# Side-chain changes in a minibinder against Fbxl16

The target is Fbxl16 from Pancrustacea.

Target sequence: MQTTNKIEPELSQSLRMHSLPHLTVLSLSGCSKVTDDGVELIAENLQKLRALDLSWCPRITDAALEYIACDLNQLEELTLDR

Starting binder: GEEVIEIRNPEIPEDGNLISDAIKMVLKQAESRGSKSAPLRVKDGKNIYDFDLRDNVLIIIKRKQ

Here is the predicted structure of the unmutated complex.
Amino acid sequence: MQTTNKIEPELSQSLRMHSLPHLTVLSLSGCSKVTDDGVELIAENLQKLRALDLSWCPRITDAALEYIACDLNQLEELTLDR
Amino acid sequence: GEEVIEIRNPEIPEDGNLISDAIKMVLKQAESRGSKSAPLRVKDGKNIYDFDLRDNVLIIIKRKQ
């Protein structure tokens, strides 16, 4: 939590509290407030994702891709349009 | 056209660019699955990259989107 700014806490808490383990497709396209820490939490909790769209997410860096690679072992499509 | 790159016995790269990060994803997914194949498609708005690891050969196909 201390590594995320105020924008991430609501996303982080929802993912931890509700657990969406069955979700296979997620789009965060245009979510300008999503950070690498947010992606880390997504990767840890949504491990059945087959498709993830992070297009137009300016706060995401290569660190997010490392988190994706570590945990999303069912991923078949990643979209990073800019 | 298509550009095709083959990499024999690929290792997890240390670089921090899109292609290197996608290679990391494919190698880690294949390791995690213990599988024969780990297909991944990455779209960056300009190109479509199809990655697949078959045995110890990583195949990368780059096409314009």

Every structure and every judgement about binding here comes from prediction rather than measurement.

## The binder's first helix and second strand

The first step changes binder glutamine 29 to glutamate, proline 39 to histidine and glutamine 65 to glutamate. Gln29 hydrogen-bonds to the backbone of target Leu72 and Leu75 and rests against Asn73, while the other two only graze the target. The variant is predicted to bind far more weakly and has no reliable pose. Glutamate cannot donate hydrogen bonds as glutamine does, which may contribute.

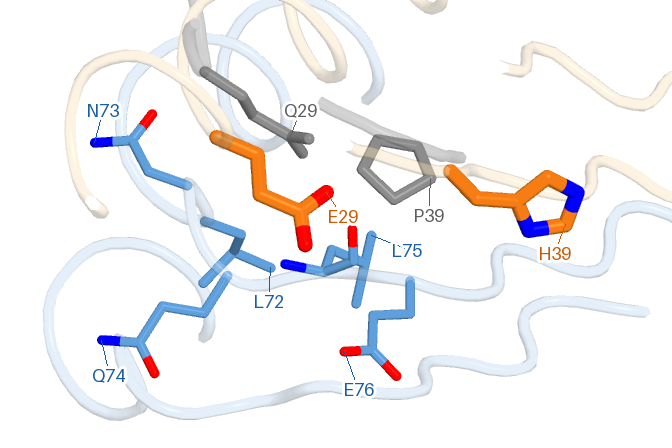
Glutamine 29 to glutamate and proline 39 to histidine, with old side chains gray, new ones orange and target Leu72 to Glu76 blue. In every panel, a dashed line is a polar contact in that particular model; the text follows the consensus of the predictions, so the two can differ.

Again from the start, the next step changes leucine 40 to asparagine, valine 42 to phenylalanine and lysine 43 to tyrosine. Leu40 lies against target Leu75 and Glu76, and Val42 brushes Leu78 and Leu80. Lys43 forms a salt bridge with target Glu77, touches Thr79 and makes backbone hydrogen bonds with Leu78 and Leu80. Predicted affinity is much lower. The pose becomes uncertain, possibly because the strand gives up both hydrophobic packing and a charge pair.

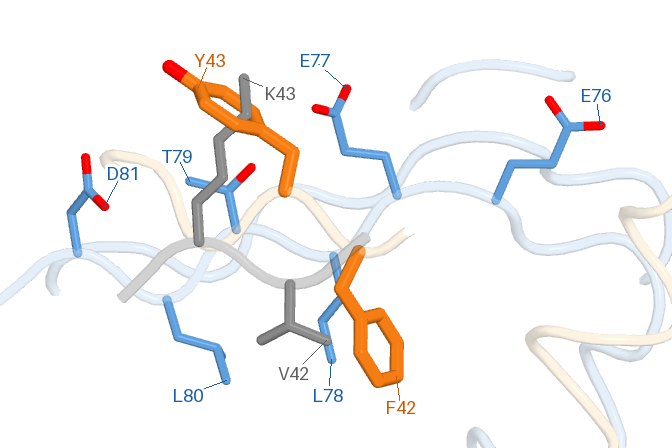
Lysine 43 to tyrosine and valine 42 to phenylalanine, overlaid on the earlier pose beside target Glu76 to Asp81.

Aspartate 21 to tyrosine replaces a helix residue that touches target Leu65 and sits near the like-charged Asp62. The predicted gain is large, and this becomes the working design. Tyr21 lies across target Asp62, Leu65 and Glu66, so it probably both relieves repulsion and buries more surface. Elsewhere, binder Leu18 reaches target Leu80, and binder Arg33 loses its hydrogen bond to the backbone of target Asn73.

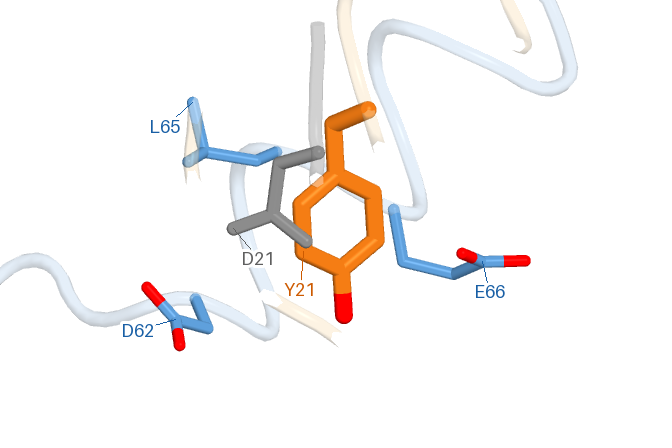
Aspartate 21 to tyrosine, with target Asp62, Leu65 and Glu66.

The following step changes lysine 28 to arginine, lysine 43 to arginine and aspartate 52 to isoleucine. Lys28 touches target Ala69 and Cys70, Lys43 pairs with target Glu77, and Asp52 has no steady contact. Predicted affinity is essentially unchanged, and the changes are dropped. Arg28 hydrogen-bonds to the backbone of target Ala69 and Cys70, and Arg43 repeats the lysine's contacts, suggesting that both sites tolerate either positive residue.

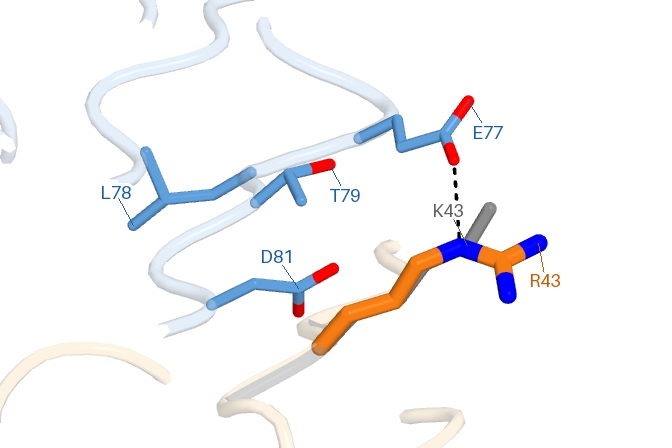
Lysine 43 to arginine, with target Glu77, Leu78 and Thr79.

Valine 42 to tryptophan and aspartate 44 to proline alter residues that skim the target, at Leu78 and at Leu80 and Asp81 respectively. The pair is expected to hurt badly. No dependable pose emerges; tryptophan may be too bulky, or proline may distort the loop.

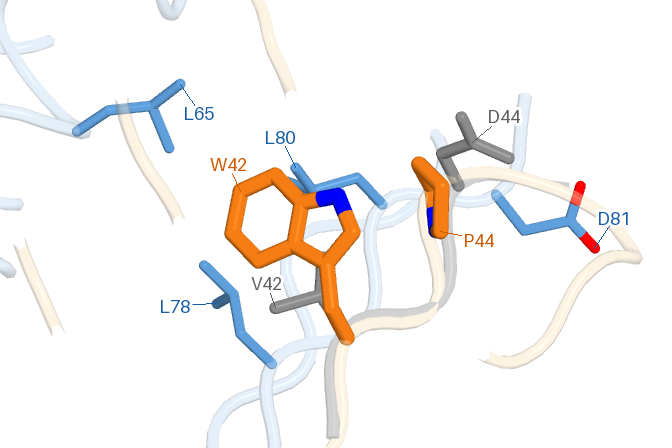
Valine 42 to tryptophan and aspartate 44 to proline, near target Leu65, Leu78, Leu80 and Asp81.

## The helix face and the loop after the strand

Tyrosine 21 to lysine comes with aspartate 44 to tyrosine, replacing the ring on target Asp62, Leu65 and Glu66 and the loop residue near target Leu80. A large predicted loss follows. Lys21 no longer reaches target Asp62, and although Tyr44 meets target Leu80, binder Gly45 loses its hydrogen bond to target Asp81. Either change could be responsible.

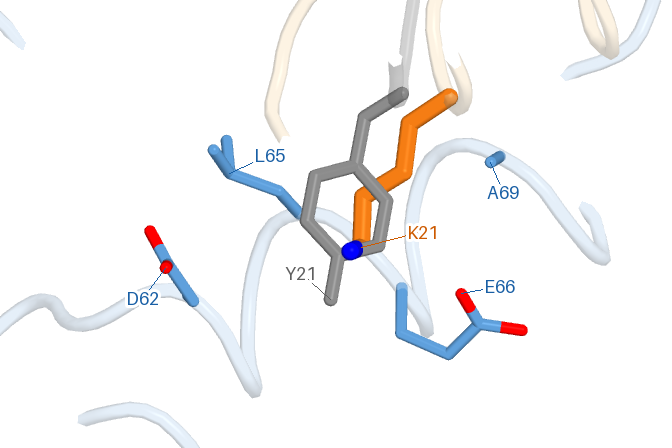
Tyrosine 21 to lysine, with target Asp62, Leu65 and Glu66.

Within the helix, the next step changes tyrosine 21 to leucine, methionine 25 to glutamine and lysine 28 to tyrosine. Tyr21 and Lys28 lie along the target helix, and between them Met25 touches target Ile68, Ala69 and Leu78. The variant is predicted to bind much more weakly and cannot be placed reliably. Putting polar glutamine on a hydrophobic patch is one plausible cause.

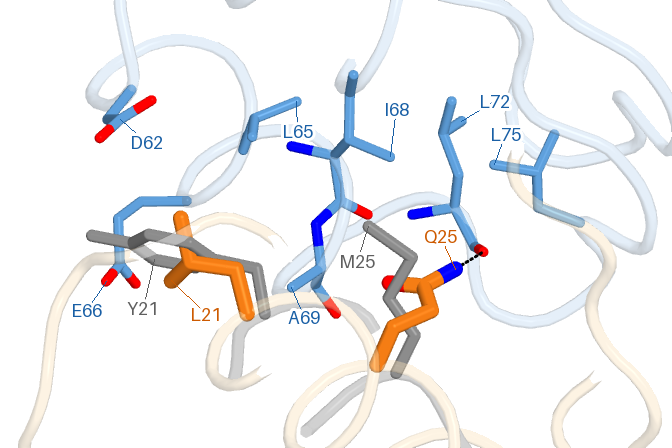
Methionine 25 to glutamine and tyrosine 21 to leucine, near target Leu65, Ile68 and Ala69.

Aspartate 44 to histidine, made alone, revisits the light contact with target Leu80 and Asp81. Predicted affinity is far lower. His44 settles against target Leu80 and no other contact is lost, so the contacts do not explain the result.

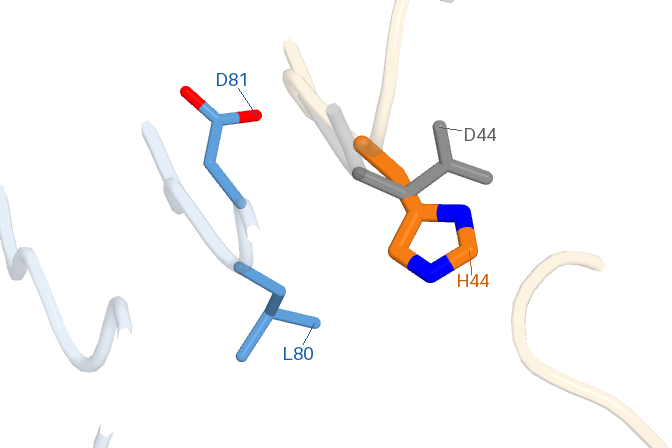
Aspartate 44 to histidine, with target Leu80 and Asp81.

Next come tyrosine 21 to histidine, lysine 24 to tryptophan and leucine 40 to arginine. Tyr21 covers target Asp62, Leu65 and Glu66; Lys24 forms a salt bridge with that glutamate and touches Ala69; Leu40 meets target Glu76. The predicted loss is large and the pose unresolved. Tryptophan cannot keep the salt bridge, though its share of the loss is unknown.

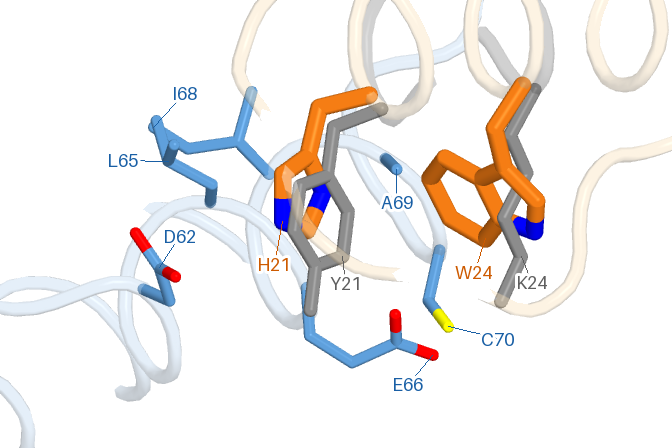
Tyrosine 21 to histidine and lysine 24 to tryptophan, overlaid on the earlier pose near target Asp62, Glu66 and Ala69.

Methionine 25 to glutamine now accompanies alanine 38 to valine. Met25 sits on target Ile68, Ala69 and Leu78, whereas Ala38 has no lasting contact. The combination is expected to hurt greatly, and leaves no convincing pose. Suspicion again falls on the loss of hydrophobic packing at position 25.

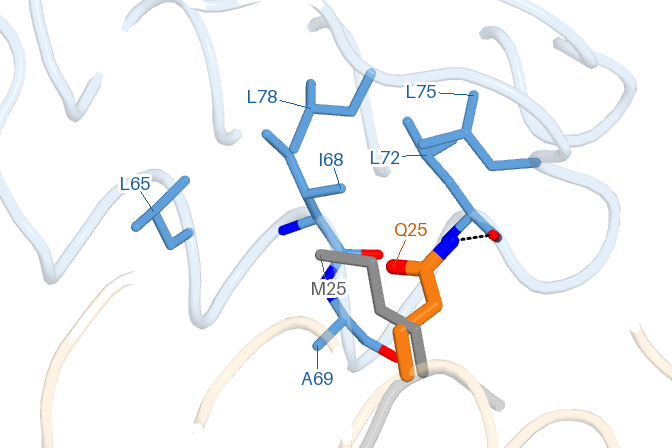
Methionine 25 to glutamine, with target Ile68, Ala69 and Leu78.

In the loop, the changes are aspartate 44 to asparagine and glycine 45 to asparagine. Asp44 grazes target Leu80 and Asp81, and the Gly45 backbone hydrogen-bonds to the latter. Predicted affinity is lower, even though Asn45 keeps that bond and adds contacts with target Arg82. Every replacement of Asp44 so far removes a negative charge, which may matter in a way the contacts do not show.

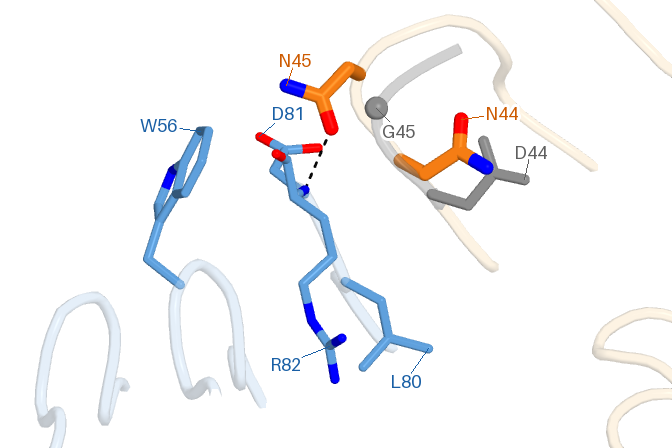
Glycine 45 to asparagine and aspartate 44 to asparagine, near target Leu80, Asp81 and Arg82.

## The paired strands and the adjoining helix

Another step changes lysine 28 to threonine, arginine 41 to tyrosine and glycine 45 to tyrosine. Lys28 touches target Ala69 and Cys70, Arg41 pairs its backbone with target Glu76 and Leu78, and Gly45 bonds to target Asp81. The result is a large predicted loss. With no trustworthy pose the cause is unclear, but removing positive charges near an acidic surface may contribute.

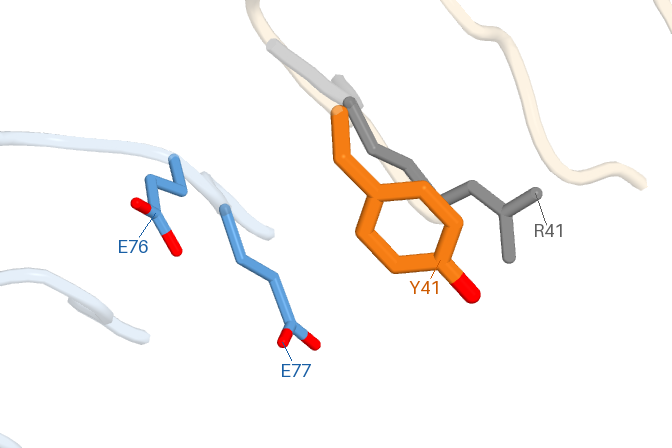
Arginine 41 to tyrosine, with target Glu76 and Glu77.

Glutamine 29 to asparagine, leucine 40 to alanine and lysine 43 to arginine alter contacts with target Asn73, Glu76 and Glu77 respectively. The variant is predicted to bind far more weakly, and its placement is uncertain. Since Arg43 is tolerated earlier, the shortened side chains at 29 and 40 are likelier causes.

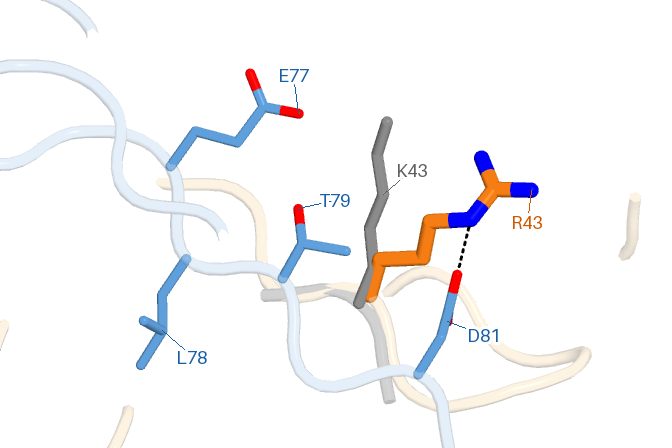
Lysine 43 to arginine, beside target Glu77, Thr79 and Asp81.

Lysine 28 to arginine returns with alanine 38 to valine. Lys28 rests on target Ala69 and Cys70, and Ala38 has no steady partner. This variant is predicted to bind more tightly and becomes the working design. Arg28 keeps that packing and adds a salt bridge to target Glu66, while Val38 makes no lasting contact. The bridge may explain the gain, but the earlier Arg28 variant lacks it and neither change is tested alone.

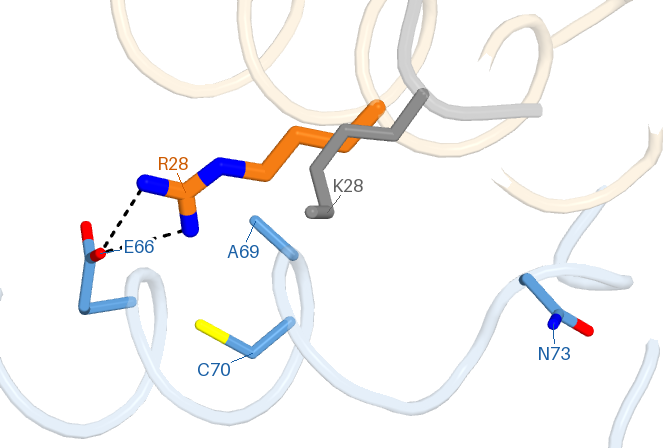
Lysine 28 to arginine, with target Glu66, Ala69 and Cys70.

Lysine 43 to proline replaces the residue that pairs with target Glu77 and bonds to the backbone of Leu78 and Leu80. Predicted affinity is much lower, with no settled pose. Proline has neither a backbone amide hydrogen nor a charge, so it probably disrupts the strand pairing along with the salt bridge.

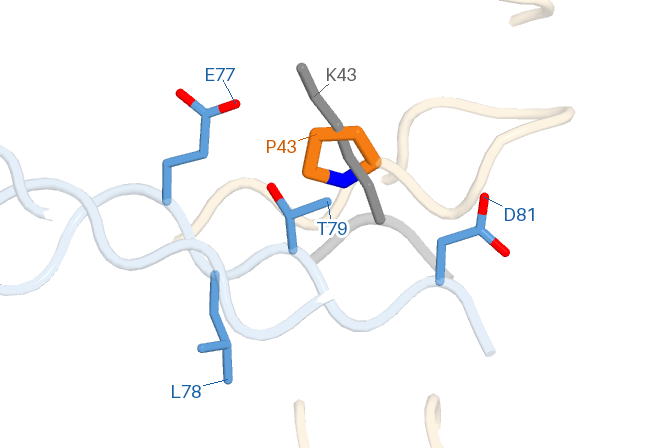
Lysine 43 to proline, with target Glu77, Leu78 and Thr79.

The next changes are alanine 22 to glycine, serine 32 to alanine and lysine 43 to arginine. Ala22 has no steady contact, Ser32 hydrogen-bonds to target Asn73, and Lys43 pairs with target Glu77. Together they are expected to help, and all enter the working design. Ala32 touches target Asn73 without the hydrogen bond, Arg43 keeps the salt bridge and backbone pairing, and binder Leu18 leaves target Leu80. These contacts offer no clear explanation.

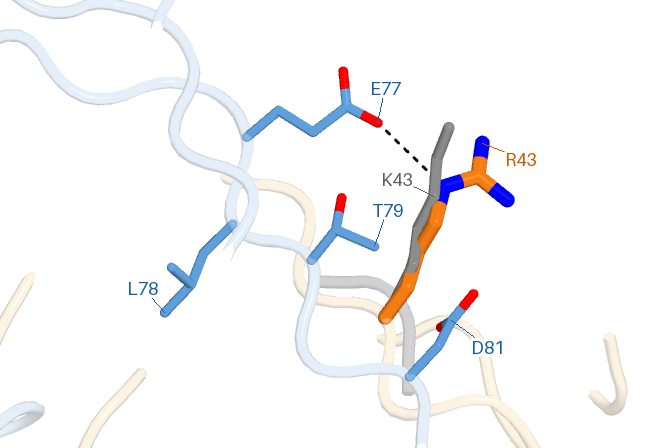
Lysine 43 to arginine, alongside target Glu77, Leu78 and Thr79.

Asparagine 17 to serine alters a loop residue with no persistent target contact. Predicted affinity stays about level, and Asn17 is retained. Serine finds no partner either, which probably accounts for this.

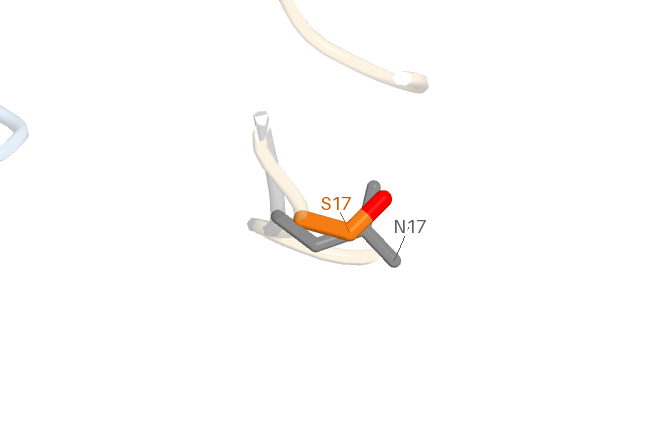
Asparagine 17 to serine, with no target residue close enough to draw.

Along the strand, a further step changes leucine 40 to lysine, arginine 41 to leucine and arginine 43 to tyrosine. Leu40 touches target Glu76, both arginines pair with the target backbone, and Arg43 also forms the salt bridge to target Glu77. The predicted loss is large, and no credible pose remains. Losing that bridge may contribute, though the changes cannot be separated.

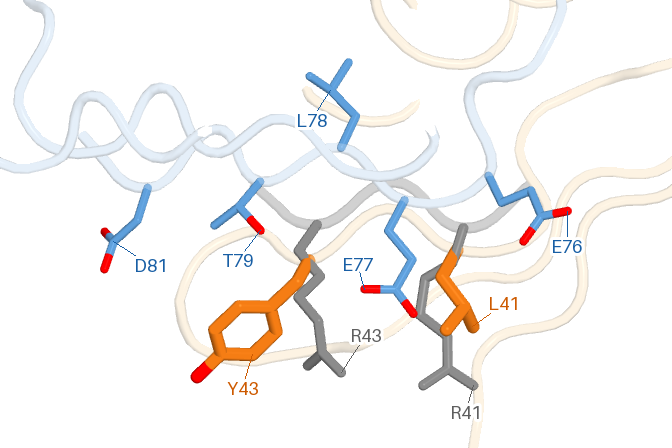
Arginine 43 to tyrosine and arginine 41 to leucine, near target Glu76, Glu77 and Thr79.

## The interface as a whole

The best design carries Tyr21, Gly22, Arg28, Ala32, Val38 and Arg43. Its interface is modelled with confidence, and it is predicted to bind far more tightly than the start.

Final binder: GEEVIEIRNPEIPEDGNLISYGIKMVLRQAEARGSKSVPLRVRDGKNIYDFDLRDNVLIIIKRKQ

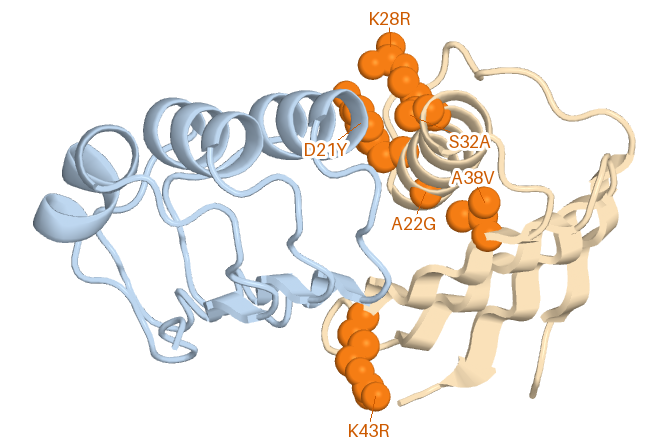
The final complex, with the target pale blue, the binder pale orange and side chains that differ from the start as orange spheres.

The predictions favor a binder that lays a helix against the target's helix and pairs a strand with its strand. On the binder helix, the best-supported choice is tyrosine rather than aspartate at 21, beside target Asp62. Grouped changes also point to hydrophobic Met25 on target Ile68, Ala69 and Leu78, positive side chains at 24 and 28 for target Glu66, and glutamine at 29 by target Asn73.

On the binder strand and loop, the predictions favor leucine at 40, intact backbone pairing at 41 and 43, lysine or arginine at 43 for target Glu77, and keeping Asp44 and Gly45. They argue directly against proline at 43 and histidine at 44 and, less certainly, against polar glutamine at 25 and bulky aromatics at 42.